# Side-chain replacements in a minibinder against urea carboxylase

The target was urea carboxylase from Mycobacterium.

Target sequence: MTTAATAALVPGAVILDQTVAARASWSAVVAAGDVLTIADLYGNQAVDCLLYSAADTSVRYSAPETIRRQGRITLTTGSVLRADTGMALMTVVDDEVGAHDTLGGACSKESNTLRYGPHTWSQHGCKENFLIEGARHGLGARDLSSNINWFMNVPVDPDGALGIVDGLSAPGKRVAVRAEVETLVLVSNCPQINNPCNGFDPTPVQMIVTRPAQAGGA

Starting minibinder sequence: EELISKEEFTELENEKLDWLERESGQKLSKEEKKKFIKKQFEEYSEGNPDPDYVTREEFLEAIGLL

Predicted complex (target, then binder):
């Protein structure tokens, strides 16, 4: 059986090209100017993401700062993914989906148990995936910050209530982010099987980092 | 009231990390595990009267994955 695969949204020298198995974690340091393409190979698959400045991991992605600065609750082309200090970490430079969540948070073993019952106690969540990837980079549990949920649809009712529904992406849809500084990216290919955010059946995704041809001076 | 020794903490954190490796499909080197557990213990024991122990609450926070 042939595994699904696709190409980067932004052409350039390929730095890495990896498939992340369903429910698995991934991490990479993306050099400034390089572009990470994330591909939802089978559709309806959420990809949770944490971002840190590689030079100083105390500088980390902030959903509140990003939302406040852009004036919108969803992420798409043109969104600047900002740290709590205001520093731009990455910019969404291309997006085939139209809206990505940064409100819904990351699931955990605890949140699964509380939401879906004790039979889910042993199911790992995105927070557990972040913990193991963070450990590779010297991060502990207290270093986990707010996250992005690529491809995830989290509707907000007029009363402010958040929902959990099927994701917005179709098979092969992609999003691309350019690193504005050297950025440590932690990913959890969301393992959730208890609600519709992954169609109850997590699937693989693809991570491609490309280095565009160096632009000359202005 | 209940105290977890550094040795007990290390053993339990290693068991948690082994479970995480199986579920995530990722492997950590022995050195990565040691550094992670050391960082966790130091952060959660900070300010305790005995630096070689954490409280039960501190331990539960460290393994509860926030």
């Amino acid at each position: 059986m042939t595994t699904a695969a696709t190409a980067a949204l932004v052409p350039g020298a390929v730095i890495l090209d990896q498939t992340v198995a369903a429910r698995a974690s991934w991490s990479a340091v993306v050099a400034a100017g390089d572009v990470l393409t994330i591909a939802d190979l089978y559709g309806n698959q959420a990809v949770d993401c944490l971002l840190y400045s590689a030079a100083d991991t105390s500088v980390r992605y902030s959903a509140p700062e990003t939302i406040r600065r852009q004036g919108r609750i969803t992420l798409t082309t043109g969104s600047v993914l900002r740290a709590d200090t205001g520093m731009a970490l990455m910019t969404v430079v291309d997006d085939e989906v139209g809206a990505h969540d940064t409100l819904g948070g990351a699931c955990s073993k605890e949140s699964n148990t509380l939401r879906y019952g004790p039979h889910t106690w042993s199911q790992h969540g995105c927070k557990e995936n972040f913990l193991i990837e963070g450990a590779r980079h010297g991060l502990g549990a207290r270093d986990l910050s707010s996250n992005i949920n690529w491809f995830m649809n989290v509707p907000v009712d007029p009363d402010g209530a958040l929902g959990i529904v099927d994701g917005l992406s179709a098979p092969g849809k992609r999003v691309a982010v350019r690193a504005e500084v050297e950025t440590l990216v932690l990913v959890s290919n969301c393992p959730q099987i208890n609600n519709p955010c992954n169609g109850f059946d997590p699937t693989p995704v693809q991570m491609i980092v490309t280095r565009p041809a160096q632009a000359g001076g202005a | 009231e209940e105290l977890i020794s550094k040795e007990e903490f290390t053993e339990l954190e290693n068991e948690k990390l082994d479970w995480l490796e199986r579920e995530s499909g990722q492997k950590l080197s022995k050195e990565e595990k040691k550094k992670f557990i050391k960082k966790q213990f130091e952060e959660y024991s900070e300010g305790n009267p005995d630096p070689d122990y954490v409280t039960r609450e501190e331990f539960l926070e460290a393994i509860g994955l926030l």

All structures and binding outcomes were computed, and none came from measurement.

(1) The first variant, L20N/L28D, ranked far worse than the starting design, which served as the initial template. Binder Leu20 had rested against target Glu128, Leu131 and Ile132, and binder Leu28 against target Ile132, Ala135 and Arg136. The variant could not be placed reliably, plausibly because polar groups suited this largely nonpolar stretch of target helix poorly.

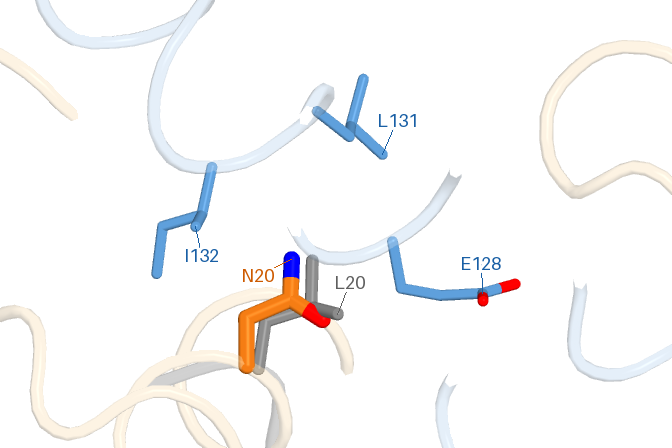
L20N, overlaid on the template's pose near target Glu128, Leu131 and Ile132, with the old side chain gray, the new one orange and target residues blue. These views use one predicted model apiece and draw its polar contacts as dashes; the text goes by what most predictions agree on, which may be fewer bonds.

(2) E23Q/S24H, in the binder's first helix, was disfavored by the calculation. Binder Glu23 had hydrogen-bonded to target His124, while binder Ser24 had only grazed the target's strand at residues 23–25 and its helical Asn129 and Ile132. No dependable binding mode emerged, and the two effects could not be separated.

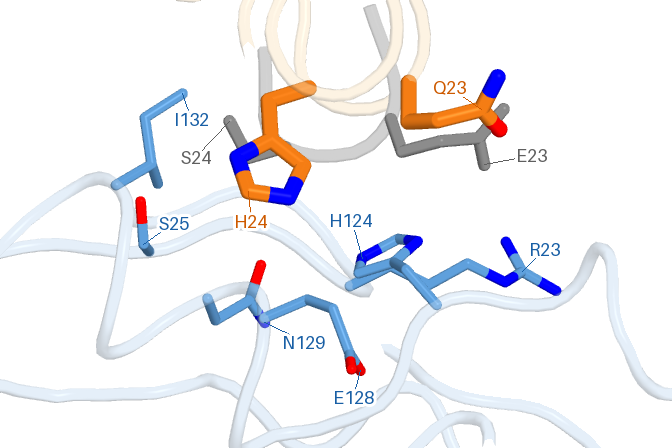
E23Q/S24H beside target Ser25, His124, Asn129 and Ile132.

(3) The double charge reversal E23R/E61K left the ranking essentially unchanged. Binder Arg23 still lay against target His124 but lacked the hydrogen bond, and the third helix lost its salt bridge from position 61 to target Arg142, which binder Glu43 now leaned on. Neither lost bond appeared essential, and the template was kept.

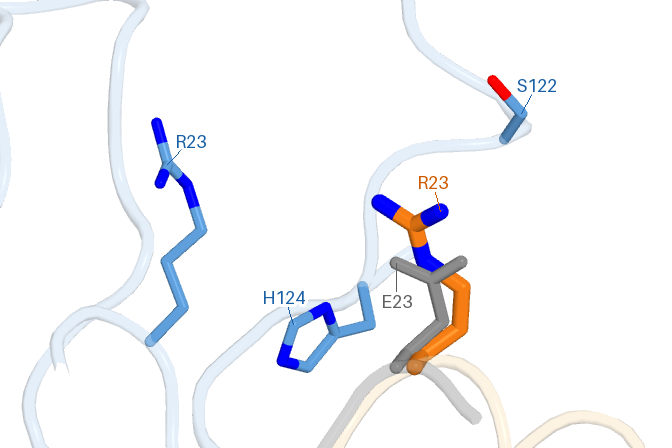
E23R with target Arg23, Ser122 and His124.

(4) F36Q/K39H was predicted to impair binding. In the binder's second helix, Phe36 had covered target Leu131, Ala135 and Gly140, while Lys39 had run along the target's Gly138–Gly140 loop and paired with its Asp143. The variant's placement was uncertain. Loss of the aromatic surface, the positive charge or both may have been responsible.

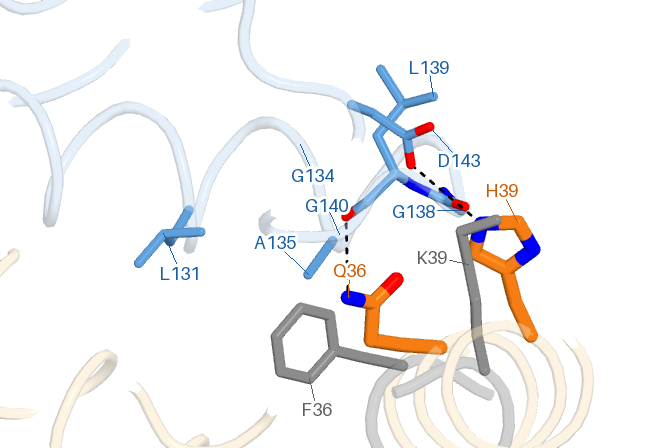
F36Q/K39H facing target Leu131, Ala135, Gly140 and Asp143.

(5) With E21M/Y44W, the modelled interface deteriorated. Binder Met21 touched target Ile132 as the glutamate had, but Trp44, in the second helix, scarcely reached target Arg142, against which the tyrosine had rested. The hydrogen bond from binder Glu23 to target His124 also disappeared. The larger ring thus brought no extra packing, although neither replacement was tested alone.

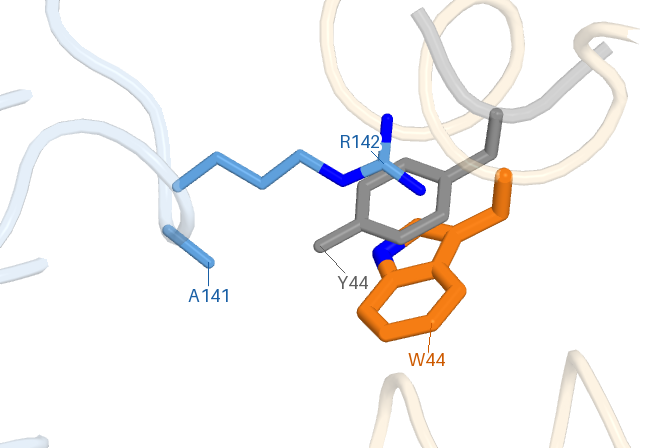
Y44W next to target Ala141 and Arg142.

(6) Q26N/K34E was favored by the calculation and became the template. In the binder's loop, Gln26 had hydrogen-bonded to the backbone of target Ser25 and to target Arg136. Asn26 kept the backbone bond and exchanged the other for a further bond to Ser25, suggesting that the shorter amide suited this strand. Binder Trp19 and Gln40 also gained contact with target Lys109 and Gly140, respectively. Position 34 made no stable contact before or after, but an indirect contribution remained possible.

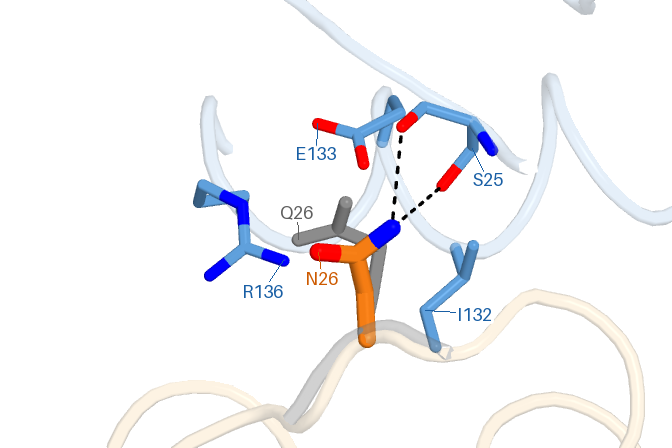
Q26N among target Ser25, Ile132, Glu133 and Arg136.

(7) K27D/K39Y was predicted to diminish binding greatly. Binder loop residue 27 bonded to target Arg136 through its backbone, and aspartate preserved that bond. Binder Tyr39, however, retained only target Gly138, losing Leu139, Gly140 and the salt bridge to Asp143. A neutral ring probably substituted poorly for the flexible, charged lysine, though the backbone bond between binder Ser24 and target Ser25 was lost too.

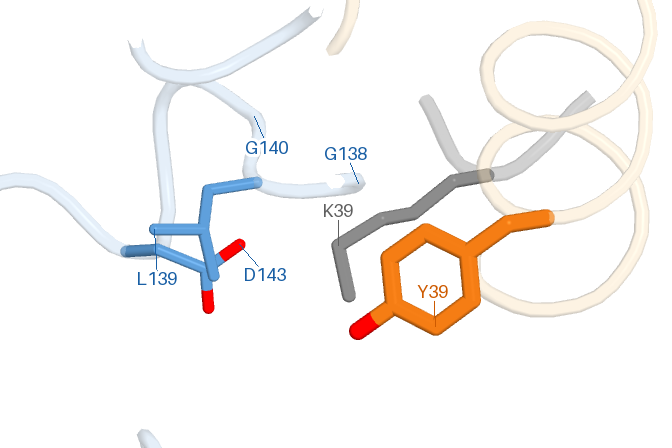
K39Y alongside target Gly138, Leu139, Gly140 and Asp143.

(8) The modelled interface improved with L20M/E32Q, and both replacements were carried forward. In the template, binder Leu20 had contacted target Glu128 and Ile132; the longer, more flexible methionine reached Leu131 as well. In the second helix, Gln32 lay against target Arg136 as the glutamate had. This comparison alone could not apportion the gain.

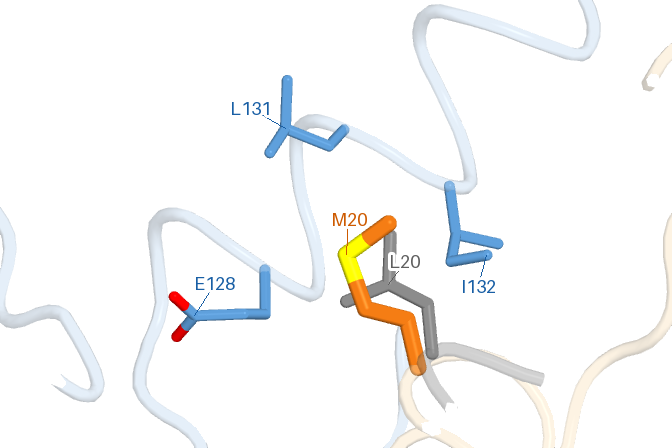
L20M against target Glu128, Leu131 and Ile132.

(9) On its own, S24H ranked worse. Whereas the serine had made only glancing contacts, the histidine met target His124 and hydrogen-bonded to it, and binder Lys16 gained a salt bridge to target Glu128. Yet binder Asn26 lost its bond to the backbone of target Ser25. A bulky residue here may have displaced the neighboring loop, at a cost that outweighed the new contacts.

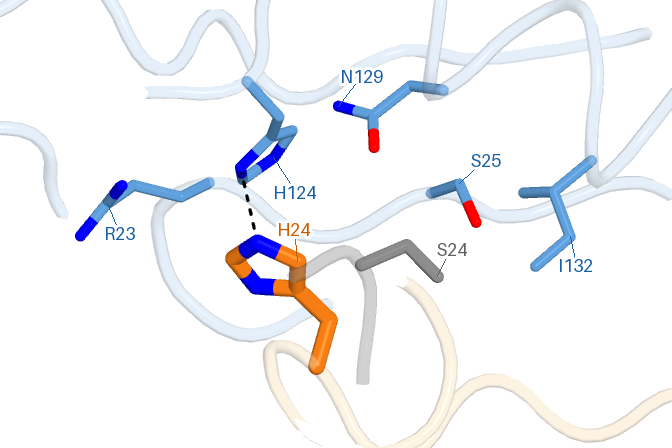
S24H surrounded by target Ser25, His124, Asn129 and Ile132.

(10) The reversion M20L made no appreciable difference to the ranking, and methionine stayed. Leucine gave up target Leu131, while binder Glu21 regained contact with target Ile132. Because the variant held its rank without methionine, Gln32 seemed the likelier source of the gain in variant 8.

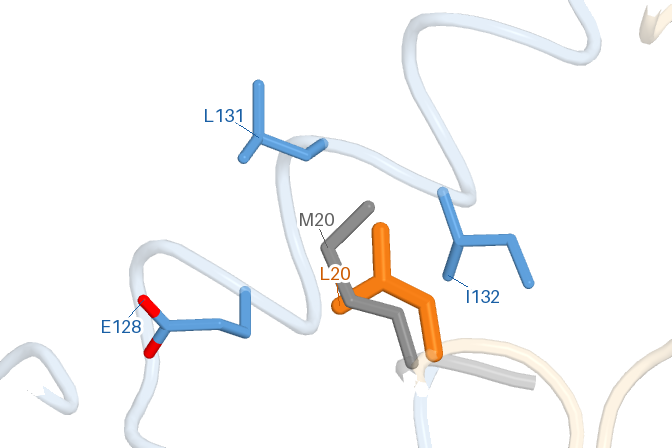
M20L with target Glu128, Leu131 and Ile132.

(11) The calculation strongly disfavored S24Y/K39R and gave no trustworthy arrangement of the complex. Tyrosine may have crowded the space that binder Ser24 occupied between the target's strand and helix, consistent with the histidine variants. Arginine kept the charge with which binder Lys39 had engaged target Asp143, but its different shape could also have mattered.

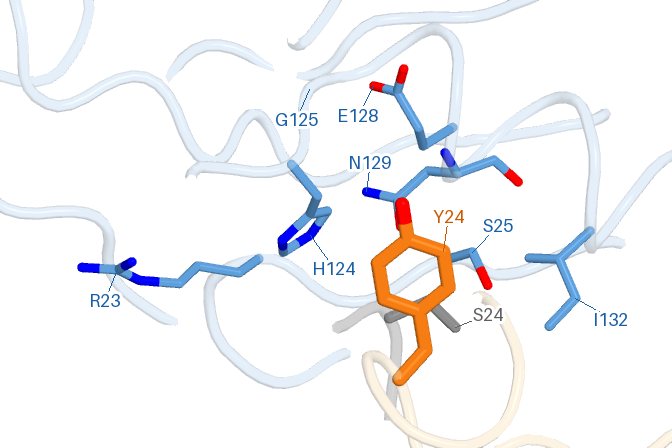
S24Y amid target Ser25, His124, Glu128, Asn129 and Ile132.

(12) L28R was predicted to impair binding severely. The binder's loop leucine had nestled against target Ile132, Ala135 and Arg136, and with arginine the binder had no well-defined position. A positive charge was presumably costly on a nonpolar patch beside a target arginine. Losing this leucine might therefore also have sufficed to explain variant 1.

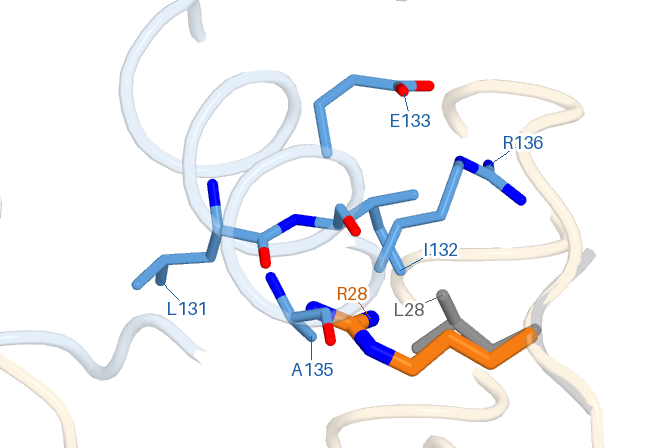
L28R, superimposed on the template's pose, near target Ile132, Ala135 and Arg136.

(13) The truncation M20A ranked level with the template and was not adopted. Of methionine's target partners, Glu128, Leu131 and Ile132, alanine kept only the last. Binder Phe36 picked up target Leu131 and binder Trp19 reached target Gln123, so other residues may have compensated for the smaller side chain.

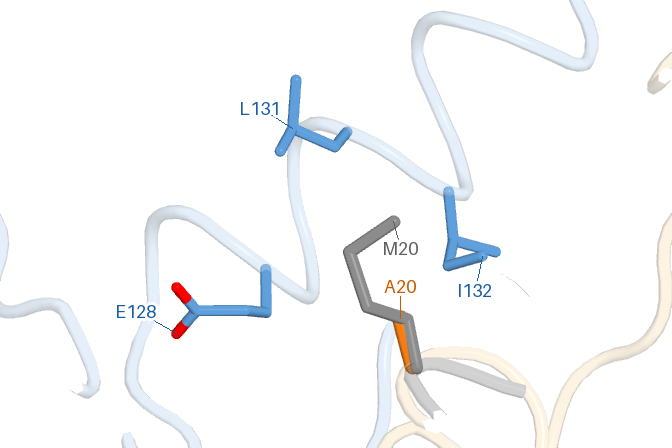
M20A opposite target Glu128, Leu131 and Ile132.

(14) W19T was neither favored nor disfavored, and tryptophan was retained. Its ring, on the binder's first helix, had contacted target Lys109, His124 and Glu128, whereas threonine made no lasting contact. Binder Glu23 formed a new salt bridge to target Lys109, perhaps offsetting the loss. Binder Asn26 also lost its bond to the backbone of target Ser25, so that bond alone did not decide the ranking.

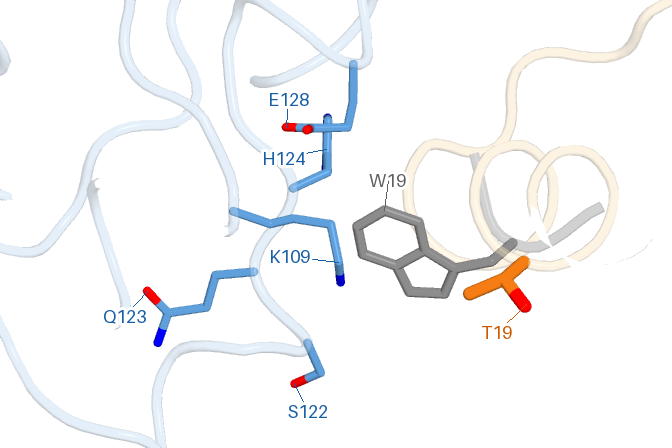
W19T near target Lys109, His124 and Glu128.

(15) K16R, in the first helix, was predicted to boost binding and entered the template. The lysine had brushed target Glu110 and Glu128, and the arginine merely skimmed target Leu131. Elsewhere, binder Phe36 gained packing against Leu131 and binder Lys39 lost target Gly138. These modest changes did not clearly explain the improvement.

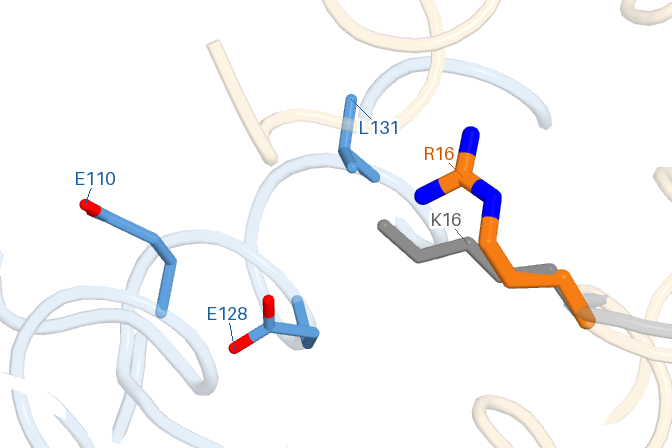
K16R with target Glu110, Glu128 and Leu131.

(16) The modelled interface deteriorated sharply with E23F/Q32E. Binder Phe23 lay against target His124 and Glu128 without the glutamate's hydrogen bonds to His124, and binder Trp19 lost contact with both residues, as though displaced by the new ring. Binder Glu32 formed a salt bridge with target Arg136, replacing glutamine's packing and its bond to that residue's backbone. The added charge pair evidently did not make up for the combined losses.

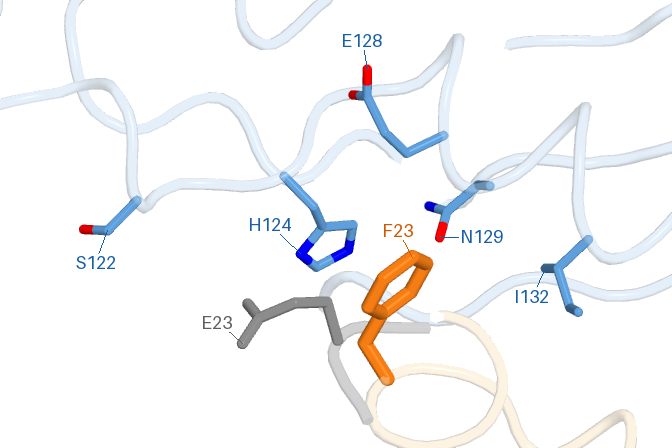
E23F beside target Ser122, His124 and Glu128.

(17) N26T/E43K ranked far worse. Binder Thr26 hydrogen-bonded to target Ser25 and Glu133 but no longer to the strand's backbone. Binder Lys43 removed a like-charge pairing with target Asp143, yet lost the backbone hydrogen bond that Glu43 had made to target Arg142. Binder Leu28 also parted from target Ala135, and binder Gln32 from target Arg136, suggesting a wider disturbance of the central contacts.

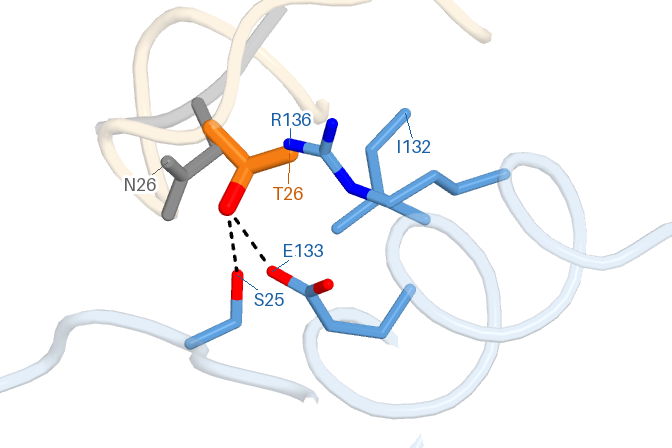
N26T facing target Ser25, Ile132, Glu133 and Arg136.

(18) N26H was disfavored by the calculation. Histidine lay against target Ser25 and kept the bond to its backbone, but lacked asparagine's additional bond to that serine. The backbone of binder Glu23 also lost its bond to target His124. The compact amide apparently fitted this site better than a ring.

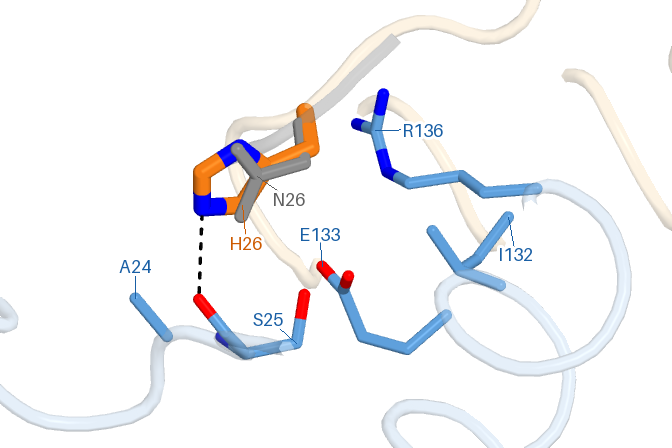
N26H next to target Ala24, Ser25 and Glu133.

The best design overall was variant 15, which carried K16R/L20M/Q26N/E32Q/K34E. It ranked far better than the starting design, and its interface was predicted with confidence.

Final sequence: EELISKEEFTELENERLDWMERESGNKLSKEQKEKFIKKQFEEYSEGNPDPDYVTREEFLEAIGLL

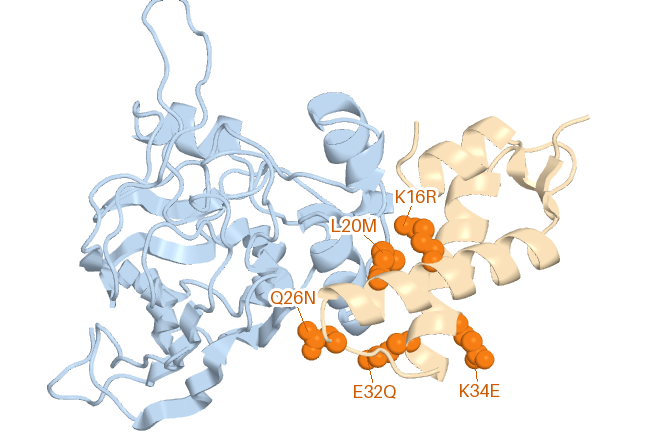
The whole final complex, with the target pale blue, the binder pale orange and side chains that differ from the start as orange spheres.

Taken together, the predictions favored nonpolar binder side chains over the target helix bearing Leu131, Ile132 and Ala135. Binder Leu28 had the clearest support, and Phe36 covered the same patch, although it was replaced only in a pair. Position 20 accepted methionine, leucine or alanine, and Trp19 was dispensable despite its size. Around this core, the preferred binder had a small serine at 24 and asparagine at 26 against target Ser25, glutamine at 32 against target Arg136, and lysine at 39 paired with target Asp143. Binder position 23 tolerated a long side chain of either charge beside target His124, while binder Glu43 and Tyr44 held target Arg142. Arginine was favored at binder position 16 for reasons that remained unclear.

The predictions argued most directly against charge at binder position 28, bulk at 24 and histidine at 26. Phenylalanine at 23, threonine at 26, lysine at 43, tryptophan at 44 and every replacement of Lys39 also occurred in disfavored variants, but always with a second change, so the case for avoiding them was less certain.